A lone lysine stands out at this site on the archaeal 30S ribosomal protein S24e: it sits in a helix, whereas the other residues lie on strands or in a loop. The binder is an antibody Fv. All structures and outcomes described here are computed, and none has been measured.

Target sequence: MEIIDRKDNPLLNRVEMRFVWNHEGKATPTRREMVEAAAKSEPNAKKELTYIKDVRTVFGKGRTEGIALIYSSAESASMEPSYVSARHKDLFEESPSESKESTE

Starting design: VH: DVQLKQSGSSLVQPSQSLSVTCTVSGFSLTSYQVHWVRQSPGKGLEWLGVIYGSGKTDYNAAFISRLSITKDNSKSQVFFKMNSLQARDTAIYYCARDVNSSGNLVGMDYWGQGTSVTVSS VL: DIQVTQTPSSLSASLGGKVTITCKTSQDVGWFLAWYQHKPGKGPRLLIHYINILLPGIPSRFSGSGSGRDYSFSISNLEPEDIATYYCLQLYDGGTFGGGTKLEIK

This is the structural model for those sequences.
Amino acid sequence: MEIIDRKDNPLLNRVEMRFVWNHEGKATPTRREMVEAAAKSEPNAKKELTYIKDVRTVFGKGRTEGIALIYSSAESASMEPSYVSARHKDLFEESPSESKESTE
Amino acid sequence: DVQLKQSGSSLVQPSQSLSVTCTVSGFSLTSYQVHWVRQSPGKGLEWLGVIYGSGKTDYNAAFISRLSITKDNSKSQVFFKMNSLQARDTAIYYCARDVNSSGNLVGMDYWGQGTSVTVSS
Amino acid sequence: DIQVTQTPSSLSASLGGKVTITCKTSQDVGWFLAWYQHKPGKGPRLLIHYINILLPGIPSRFSGSGSGRDYSFSISNLEPEDIATYYCLQLYDGGTFGGGTKLEIK
């Protein structure tokens, strides 16, 4: 993952990053992989507070472009639209479903 | 220390071929992409093509039938050849390094001095 | 191939003023758009890449913006040294220069 631009957004308490991922000859990176890479590139970032948005894969080039948003707190992260939060739900935890988790 | 040095000016007969050698220093041709661009009085800047660090090429569709870009990594040289020149091909031809070494094309930060090419009638 | 339409083709403005040049692309070029300055007798100079990232040494009065198919370049607080022809370049798929904008200062 190459970070092409980094911007602090103090109004939303987040870091905003434009990134490009060159994966020629390899599979397109998953959302989990992009979240992990973005969080690793930012000091003190928490992957649970990192969101990947506006993902575009350039067909034939092996290139994926996107935006990473890294929030400073869970409160600030709650400002994300519910559909974005749903896409990042449970990436880094194994949450059981409510009552039917164990069979057998 | 990044430099691109081009072979000198050429006077070319109609229907003949143009060959320009771009000798680079201060960077590796296996890491950086090298573009070719021309400047003509009537059309300004035109992008002609690129050779990647891998040796893969990409050409402007208008030139693909008569253009060949090759290189020798060990000699730090890029070779430009264009066939079937006509008067409209009179221009200054440049080689230029892409700023990016990761395989994406981003922009050309270092340019050769240019090779003036005149196609006589 | 990606087409690029740059407007205006020429521009005349006053010292200290601001000008804006636009490039429209035939398809979305993402962030792969650059801006060049070209003066007679010199090679082209890269001012901006990735839409809005200035190269080292380029004054902050130069700026870029845009997305999708519509991209803009602006020069504020115009100086005599800004007399040049300006070009955009898409590098999303191959390369395509805009037709250029000749800037003159009154």

Numbering is sequential along each chain. Heavy- and light-chain residues carry the prefixes H: and L:, and target residues have none. Initially, L:Asp93 pairs with the helical lysine, Lys61, while L:Trp31, L:Phe32 and L:Tyr50 rest on the strands. Each round modifies the best design so far and is compared with it.

## Round 1: CDR-L1 and L3

With L:W31F and L:G94D, predicted affinity is higher. The smaller ring at L:31 gives up Val20 and Ile67 but still lies against Ile4, Arg18, Glu65 and Gly66. L:Asp94 forms a salt bridge with Lys61, where glycine had no steady contact. The added charge pair plausibly helps, though the two effects are not separated. Both mutations are carried forward.

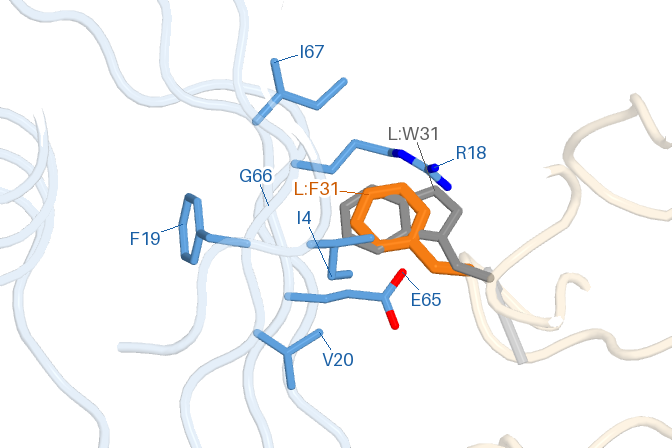
L:W31F near Ile4, Arg18, Val20 and Glu65, with the old side chain gray, the new one orange and target residues blue. Dashes in these pictures mark polar contacts in a single prediction; the description keeps to bonds found in a majority of the models.

## Round 2: CDR-H2, L2 and L3

H:K56R, L:Y50F and L:Y92R leave the score essentially unchanged and are not kept. H:Arg56 preserves the salt bridge to Glu24 but brings positive charge near Arg63. L:Phe50 loses a hydrogen bond to Glu2, retains Ile4 and Arg18, and adds Val20. L:Arg92 exchanges contact with Arg56 for a hydrogen bond to the Thr57 backbone. Gains and losses may cancel.

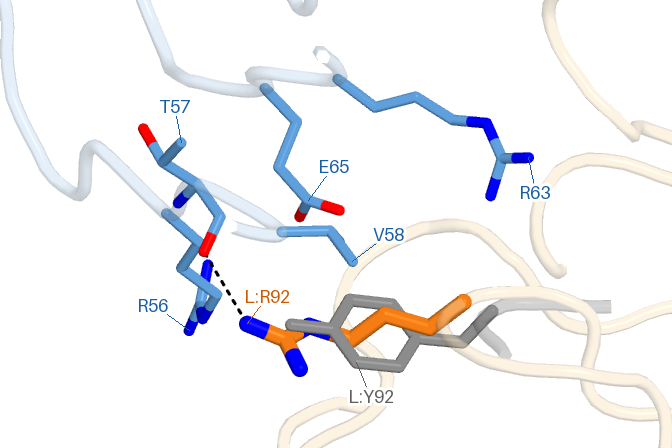
L:Y92R with Arg56, Thr57, Val58 and Arg63.

## Round 3: CDR-H3 and L3

The variant carrying H:S102N, H:V106S and L:Y92D is superior by the score. L:Tyr92 lay against Arg56 and Val58; aspartate instead forms salt bridges with Arg56 and Arg63, despite nearby Glu65. L:Val29 gains a backbone hydrogen bond to Arg56, while L:Asp28 loses its salt bridge there and H:Asn100 its bond to Glu2.

H:Asn102 bonds to Glu2 as serine did, and H:106 has no steady contact either way. Charge matching at L:92 is the likeliest explanation, but it is not isolated. All three mutations are retained.

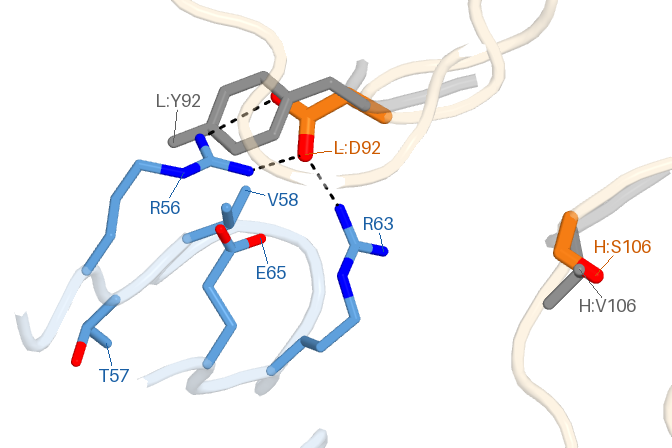
L:Y92D and H:V106S, shown with Arg56, Val58, Arg63 and Glu65.

## Round 4: CDR-L2 and L3

L:Y50W with L:D93Y gives much lower predicted affinity. No reliable pose emerges, so only the former contacts can guide interpretation. Tyrosine cannot replace the salt bridge from L:Asp93 to Lys61, and tryptophan may fit poorly where L:Tyr50 met Ile4 and Arg18.

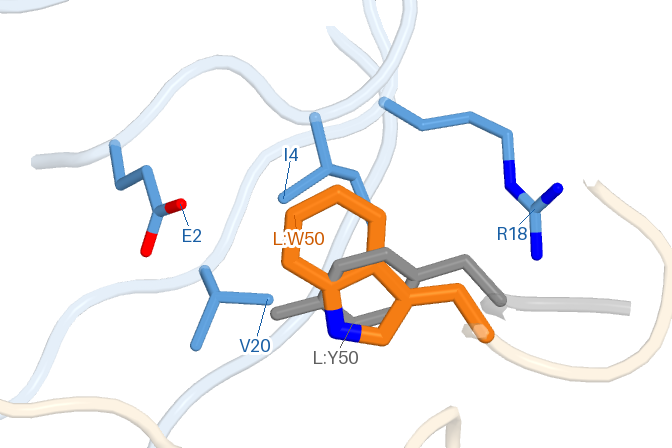
L:Y50W beside Glu2, Ile4, Arg18 and Val20.

## Round 5: CDR-H2, L1 and L2

Combining H:K56Y, L:D28L and L:I53T is far inferior by the score. The complex cannot be modelled with confidence. The mutations remove the charge that paired with Glu24, an acid grazing Arg56, and part of the side chain resting on Asp5. Any of these could contribute.

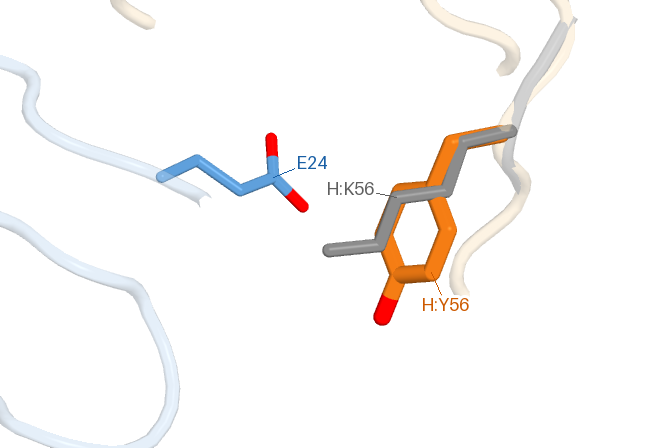
H:K56Y near Glu24, overlaid on the earlier design's pose.

## Round 6: CDR-H3, L1 and L2

H:G103D, L:G30I and L:I53F lower predicted affinity sharply, leaving the pose uncertain. H:Gly103 only brushed Asn22, and L:Gly30 only brushed Arg56 and Glu65. Side chains here might crowd the interface or strain the loops, as might a ring replacing L:Ile53 against Asp5.

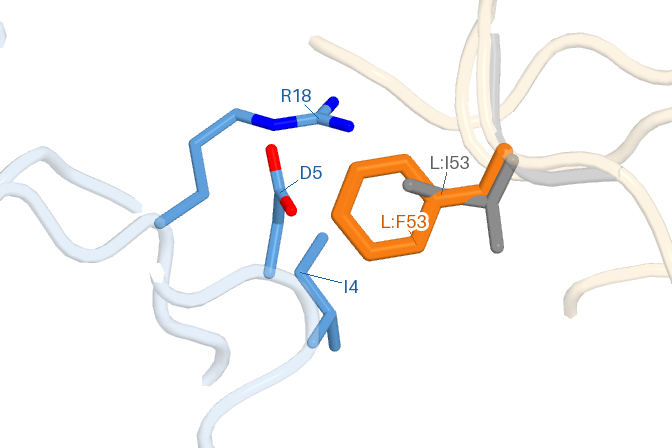
L:I53F with Ile4, Asp5 and Arg18, placed on the earlier pose.

## Round 7: CDR-L1 and L3

L:F31W and L:D94G restore two starting residues, and the result is inferior by the score. Tryptophan keeps the contacts of phenylalanine and adds Ile67, whereas glycine surrenders the salt bridge to Lys61. The backbone bond to Arg56 passes from L:Val29 to L:Asp28. This mirrors round 1 and suggests that extra ring area does not compensate for the lost charge pair.

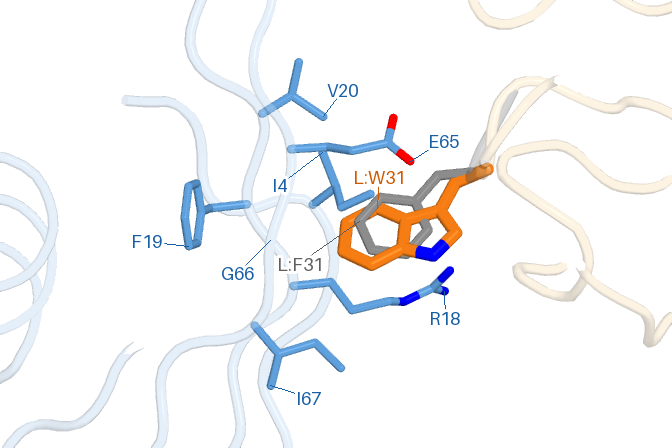
L:F31W among Ile4, Arg18, Glu65, Gly66 and Ile67.

## Round 8: CDR-L1 and L3

Predicted affinity is far lower with L:F31H, L:D92N and L:D94L. The model finds no convincing arrangement. Two acids that engaged Arg56, Arg63 and Lys61 become neutral, and a more polar ring replaces phenylalanine against Ile4. Weaker charge pairing and poorer packing are both plausible.

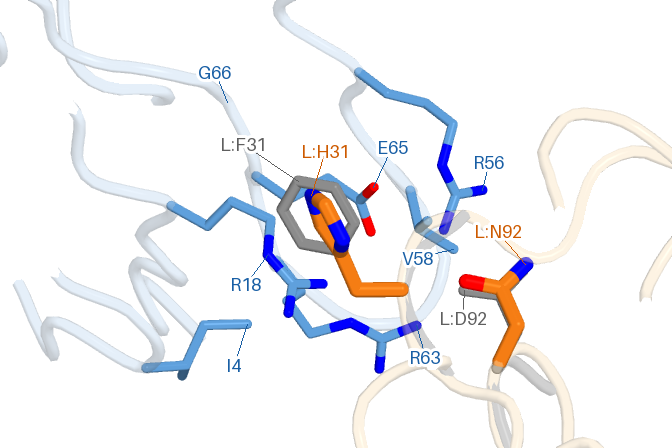
L:F31H and L:D92N on the earlier pose, with Ile4, Arg18, Arg56 and Arg63.

## Round 9: CDR-L2 and L3

The pair L:Y50D and L:D92N proves markedly inferior by the score, with no dependable pose. Aspartate puts charge where an aromatic ring covered hydrophobic Ile4. Asparagine at L:92 keeps the shape of aspartate but cannot form its salt bridges to Arg56 and Arg63. Either change could be responsible.

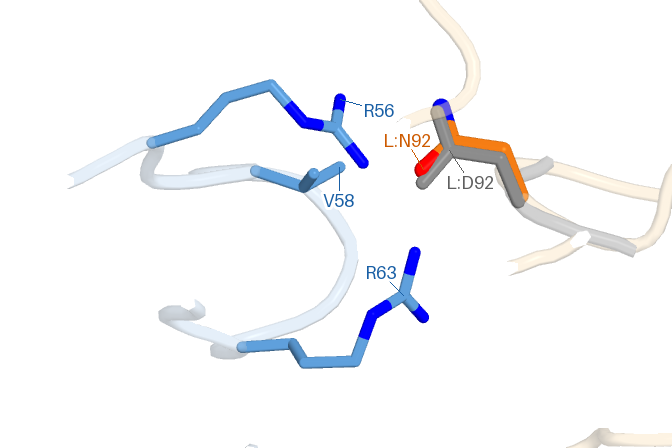
L:D92N near Arg56, Val58 and Arg63, superimposed on the earlier pose.

## Round 10: CDR-H3, L1 and L2

H:G103L, L:F32V and L:Y50T bring much lower predicted affinity and an unresolved binding mode. L:Phe32 packed against Val20 and Arg63, and L:Tyr50 against Ile4. Short, branched replacements probably cover these surfaces poorly, while leucine adds bulk near Asn22.

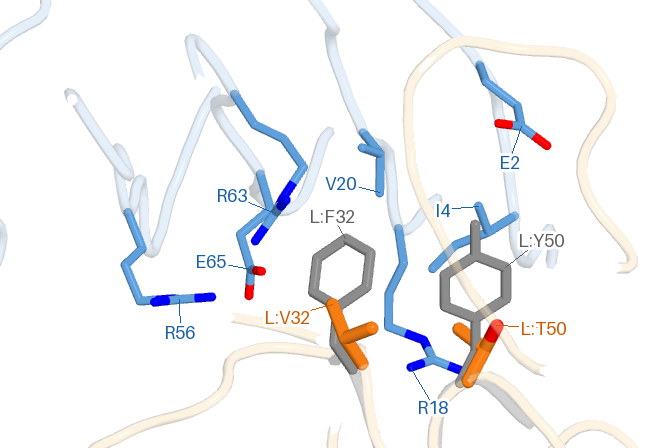
L:Y50T and L:F32V on the earlier pose, with Ile4, Arg18, Val20 and Arg63.

## Round 11: CDR-H3, L1 and L2

By the score, H:N102H with L:F31K and L:Y50I is greatly inferior. Its placement is uncertain. Both rings that met Ile4 are gone, lysine may be repelled by Arg18, and histidine may not reproduce the hydrogen bond from H:Asn102 to Glu2.

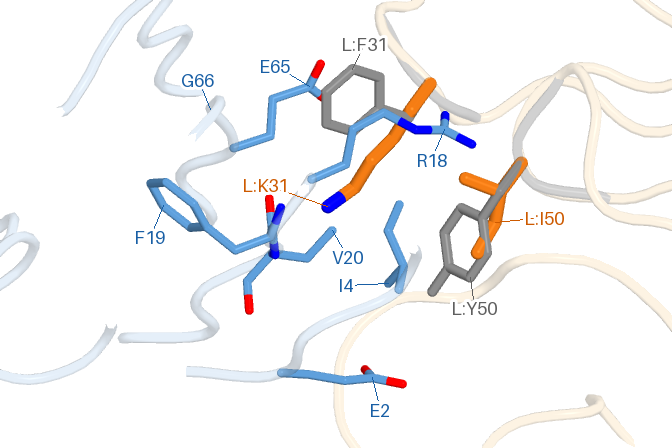
L:F31K and L:Y50I near Ile4, Arg18 and Glu65, set on the earlier pose.

## Round 12: CDR-H3 and L2

Under H:N102Y, H:N104S and L:N52S, predicted affinity falls steeply. No trustworthy complex is obtained. All three asparagines made hydrogen bonds: H:Asn102 to Glu2, H:Asn104 to Glu2 and Asn22, and L:Asn52 to Arg18. Serine may be too short at the latter two positions, and tyrosine too large at the first.

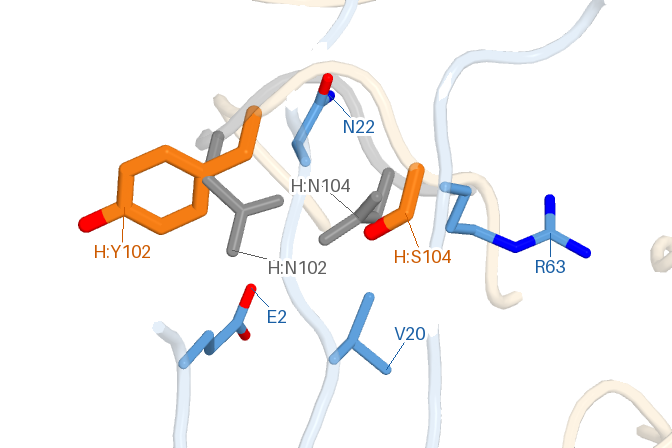
H:N104S and H:N102Y with Glu2, Val20 and Asn22.

## Round 13: CDR-H2 and L2

H:K56F, L:I51L and L:I53H together are far inferior by the score and yield no secure pose. As in round 5, the partner of Glu24 and the isoleucine against Asp5 change together, so their roles remain entangled. L:Ile51 had only marginal contact with Arg18.

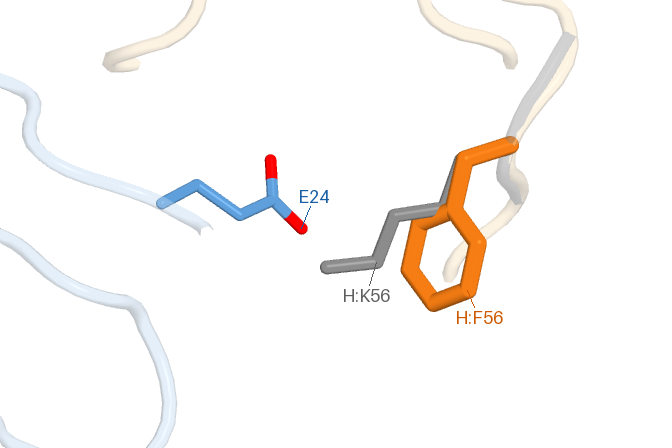
H:K56F beside Glu24, mapped onto the earlier pose.

## Round 14: CDR-L1 and L2

For L:G30A with L:Y50F, predicted affinity is much lower and the pose is in doubt. The slight contacts of L:Gly30 with Arg56 and Glu65 do not explain so large an effect. Since L:Phe50 retained its contacts with Ile4 and Arg18 in round 2, suspicion falls on alanine disturbing the loop, although that round had a different background.

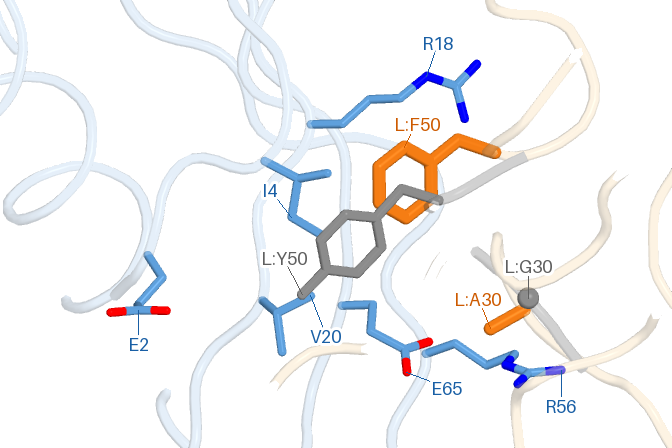
L:Y50F and L:G30A with Ile4, Arg18, Arg56 and Glu65.

## Round 15: CDR-H2, L1 and L2

A design with H:D58F, L:V29I and L:Y50A is inferior by a wide margin in score. It cannot be placed reliably. H:Asp58 supplied another salt bridge to Lys61, which phenylalanine cannot make, and alanine probably leaves Ile4 less covered. Isoleucine might also shift the L:29 backbone that bonded to Arg56.

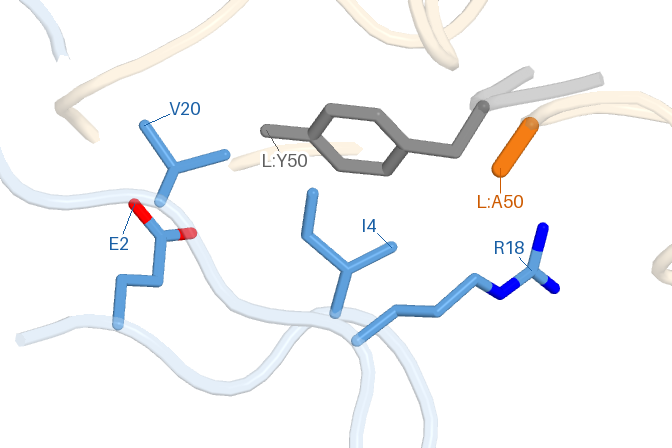
L:Y50A near Glu2, Ile4, Arg18 and Val20.

## Round 16: CDR-L1 and L2

L:D28F, L:F31W and L:N52A result in far lower predicted affinity, without a credible pose. Tryptophan at L:31 was accommodated at the start and in round 7. The likelier causes are therefore the loss of the hydrogen bond from L:Asn52 to Arg18, or a bulky ring replacing the acid near Arg56.

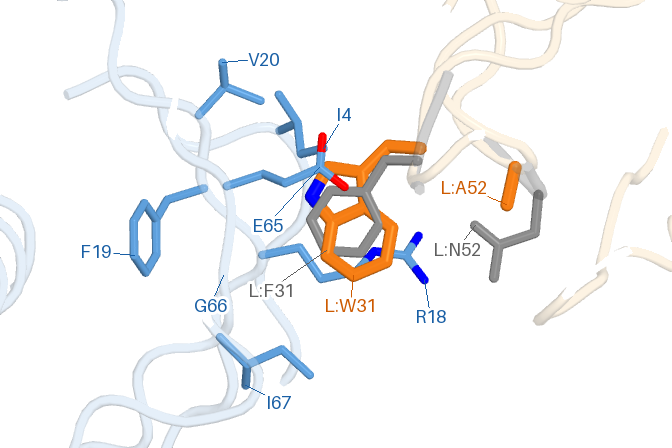
L:F31W and L:N52A, drawn with Ile4, Arg18, Val20 and Glu65.

## Round 17: CDR-H3

H:N102D and H:N104E make the design strongly inferior by the score. No well-defined pose is found. Both asparagines hydrogen-bonded to Glu2, and H:Asn104 also to Asn22. The acids lack amide donors and would bring negative charge close to Glu2, making repulsion a reasonable inference.

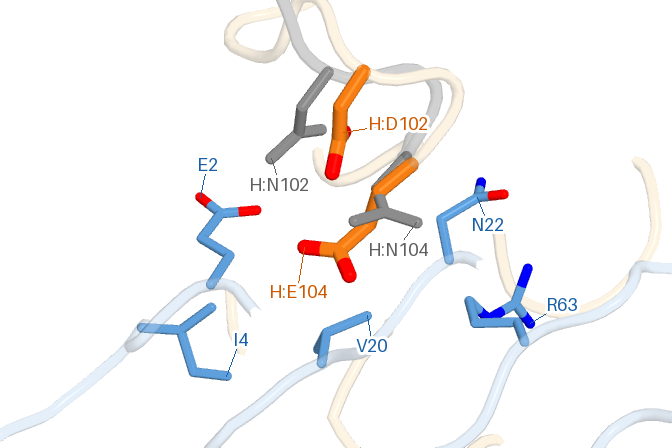
H:N104E and H:N102D near Glu2 and Asn22, laid over the earlier pose.

## What the predictions favor

The best design overall comes from round 3 and carries H:S102N, H:V106S, L:W31F, L:Y92D and L:G94D. Its predicted affinity is much higher than that of the starting design, and its modelled interface is moderately confident.

Final design: VH: DVQLKQSGSSLVQPSQSLSVTCTVSGFSLTSYQVHWVRQSPGKGLEWLGVIYGSGKTDYNAAFISRLSITKDNSKSQVFFKMNSLQARDTAIYYCARDVNSNGNLSGMDYWGQGTSVTVSS VL: DIQVTQTPSSLSASLGGKVTITCKTSQDVGFFLAWYQHKPGKGPRLLIHYINILLPGIPSRFSGSGSGRDYSFSISNLEPEDIATYYCLQLDDDGTFGGGTKLEIK

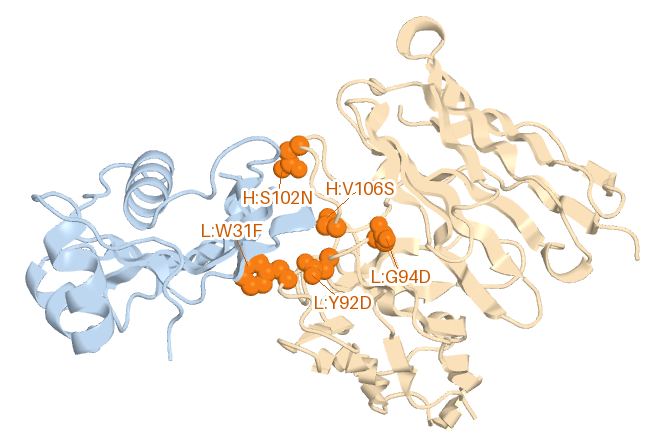
The whole final complex, with the target pale blue, the binder pale orange and side chains that differ from the start as orange spheres.

Because mutations always came in groups, the preferences at individual positions remain inferences. The predictions favor acids facing the target's basic patch: L:Asp92 between Arg56 and Arg63, and L:Asp93, L:Asp94 and H:Asp58 around Lys61. Aromatic rings at L:31, L:32 and L:50 suit the strand surface around Ile4, Arg18 and Val20, with phenylalanine sufficient at L:31.

Elsewhere, they favor neutral hydrogen-bonding side chains at H:102 and H:104 for Glu2 and Asn22, asparagine at L:52 for Arg18, a positive charge at H:56 for Glu24, and isoleucine at L:53 against Asp5. They argue against acids near Glu2, neutralizing the aspartates around the basic patch, replacing the rings with small or charged residues, and adding side chains at L:Gly30 or H:Gly103.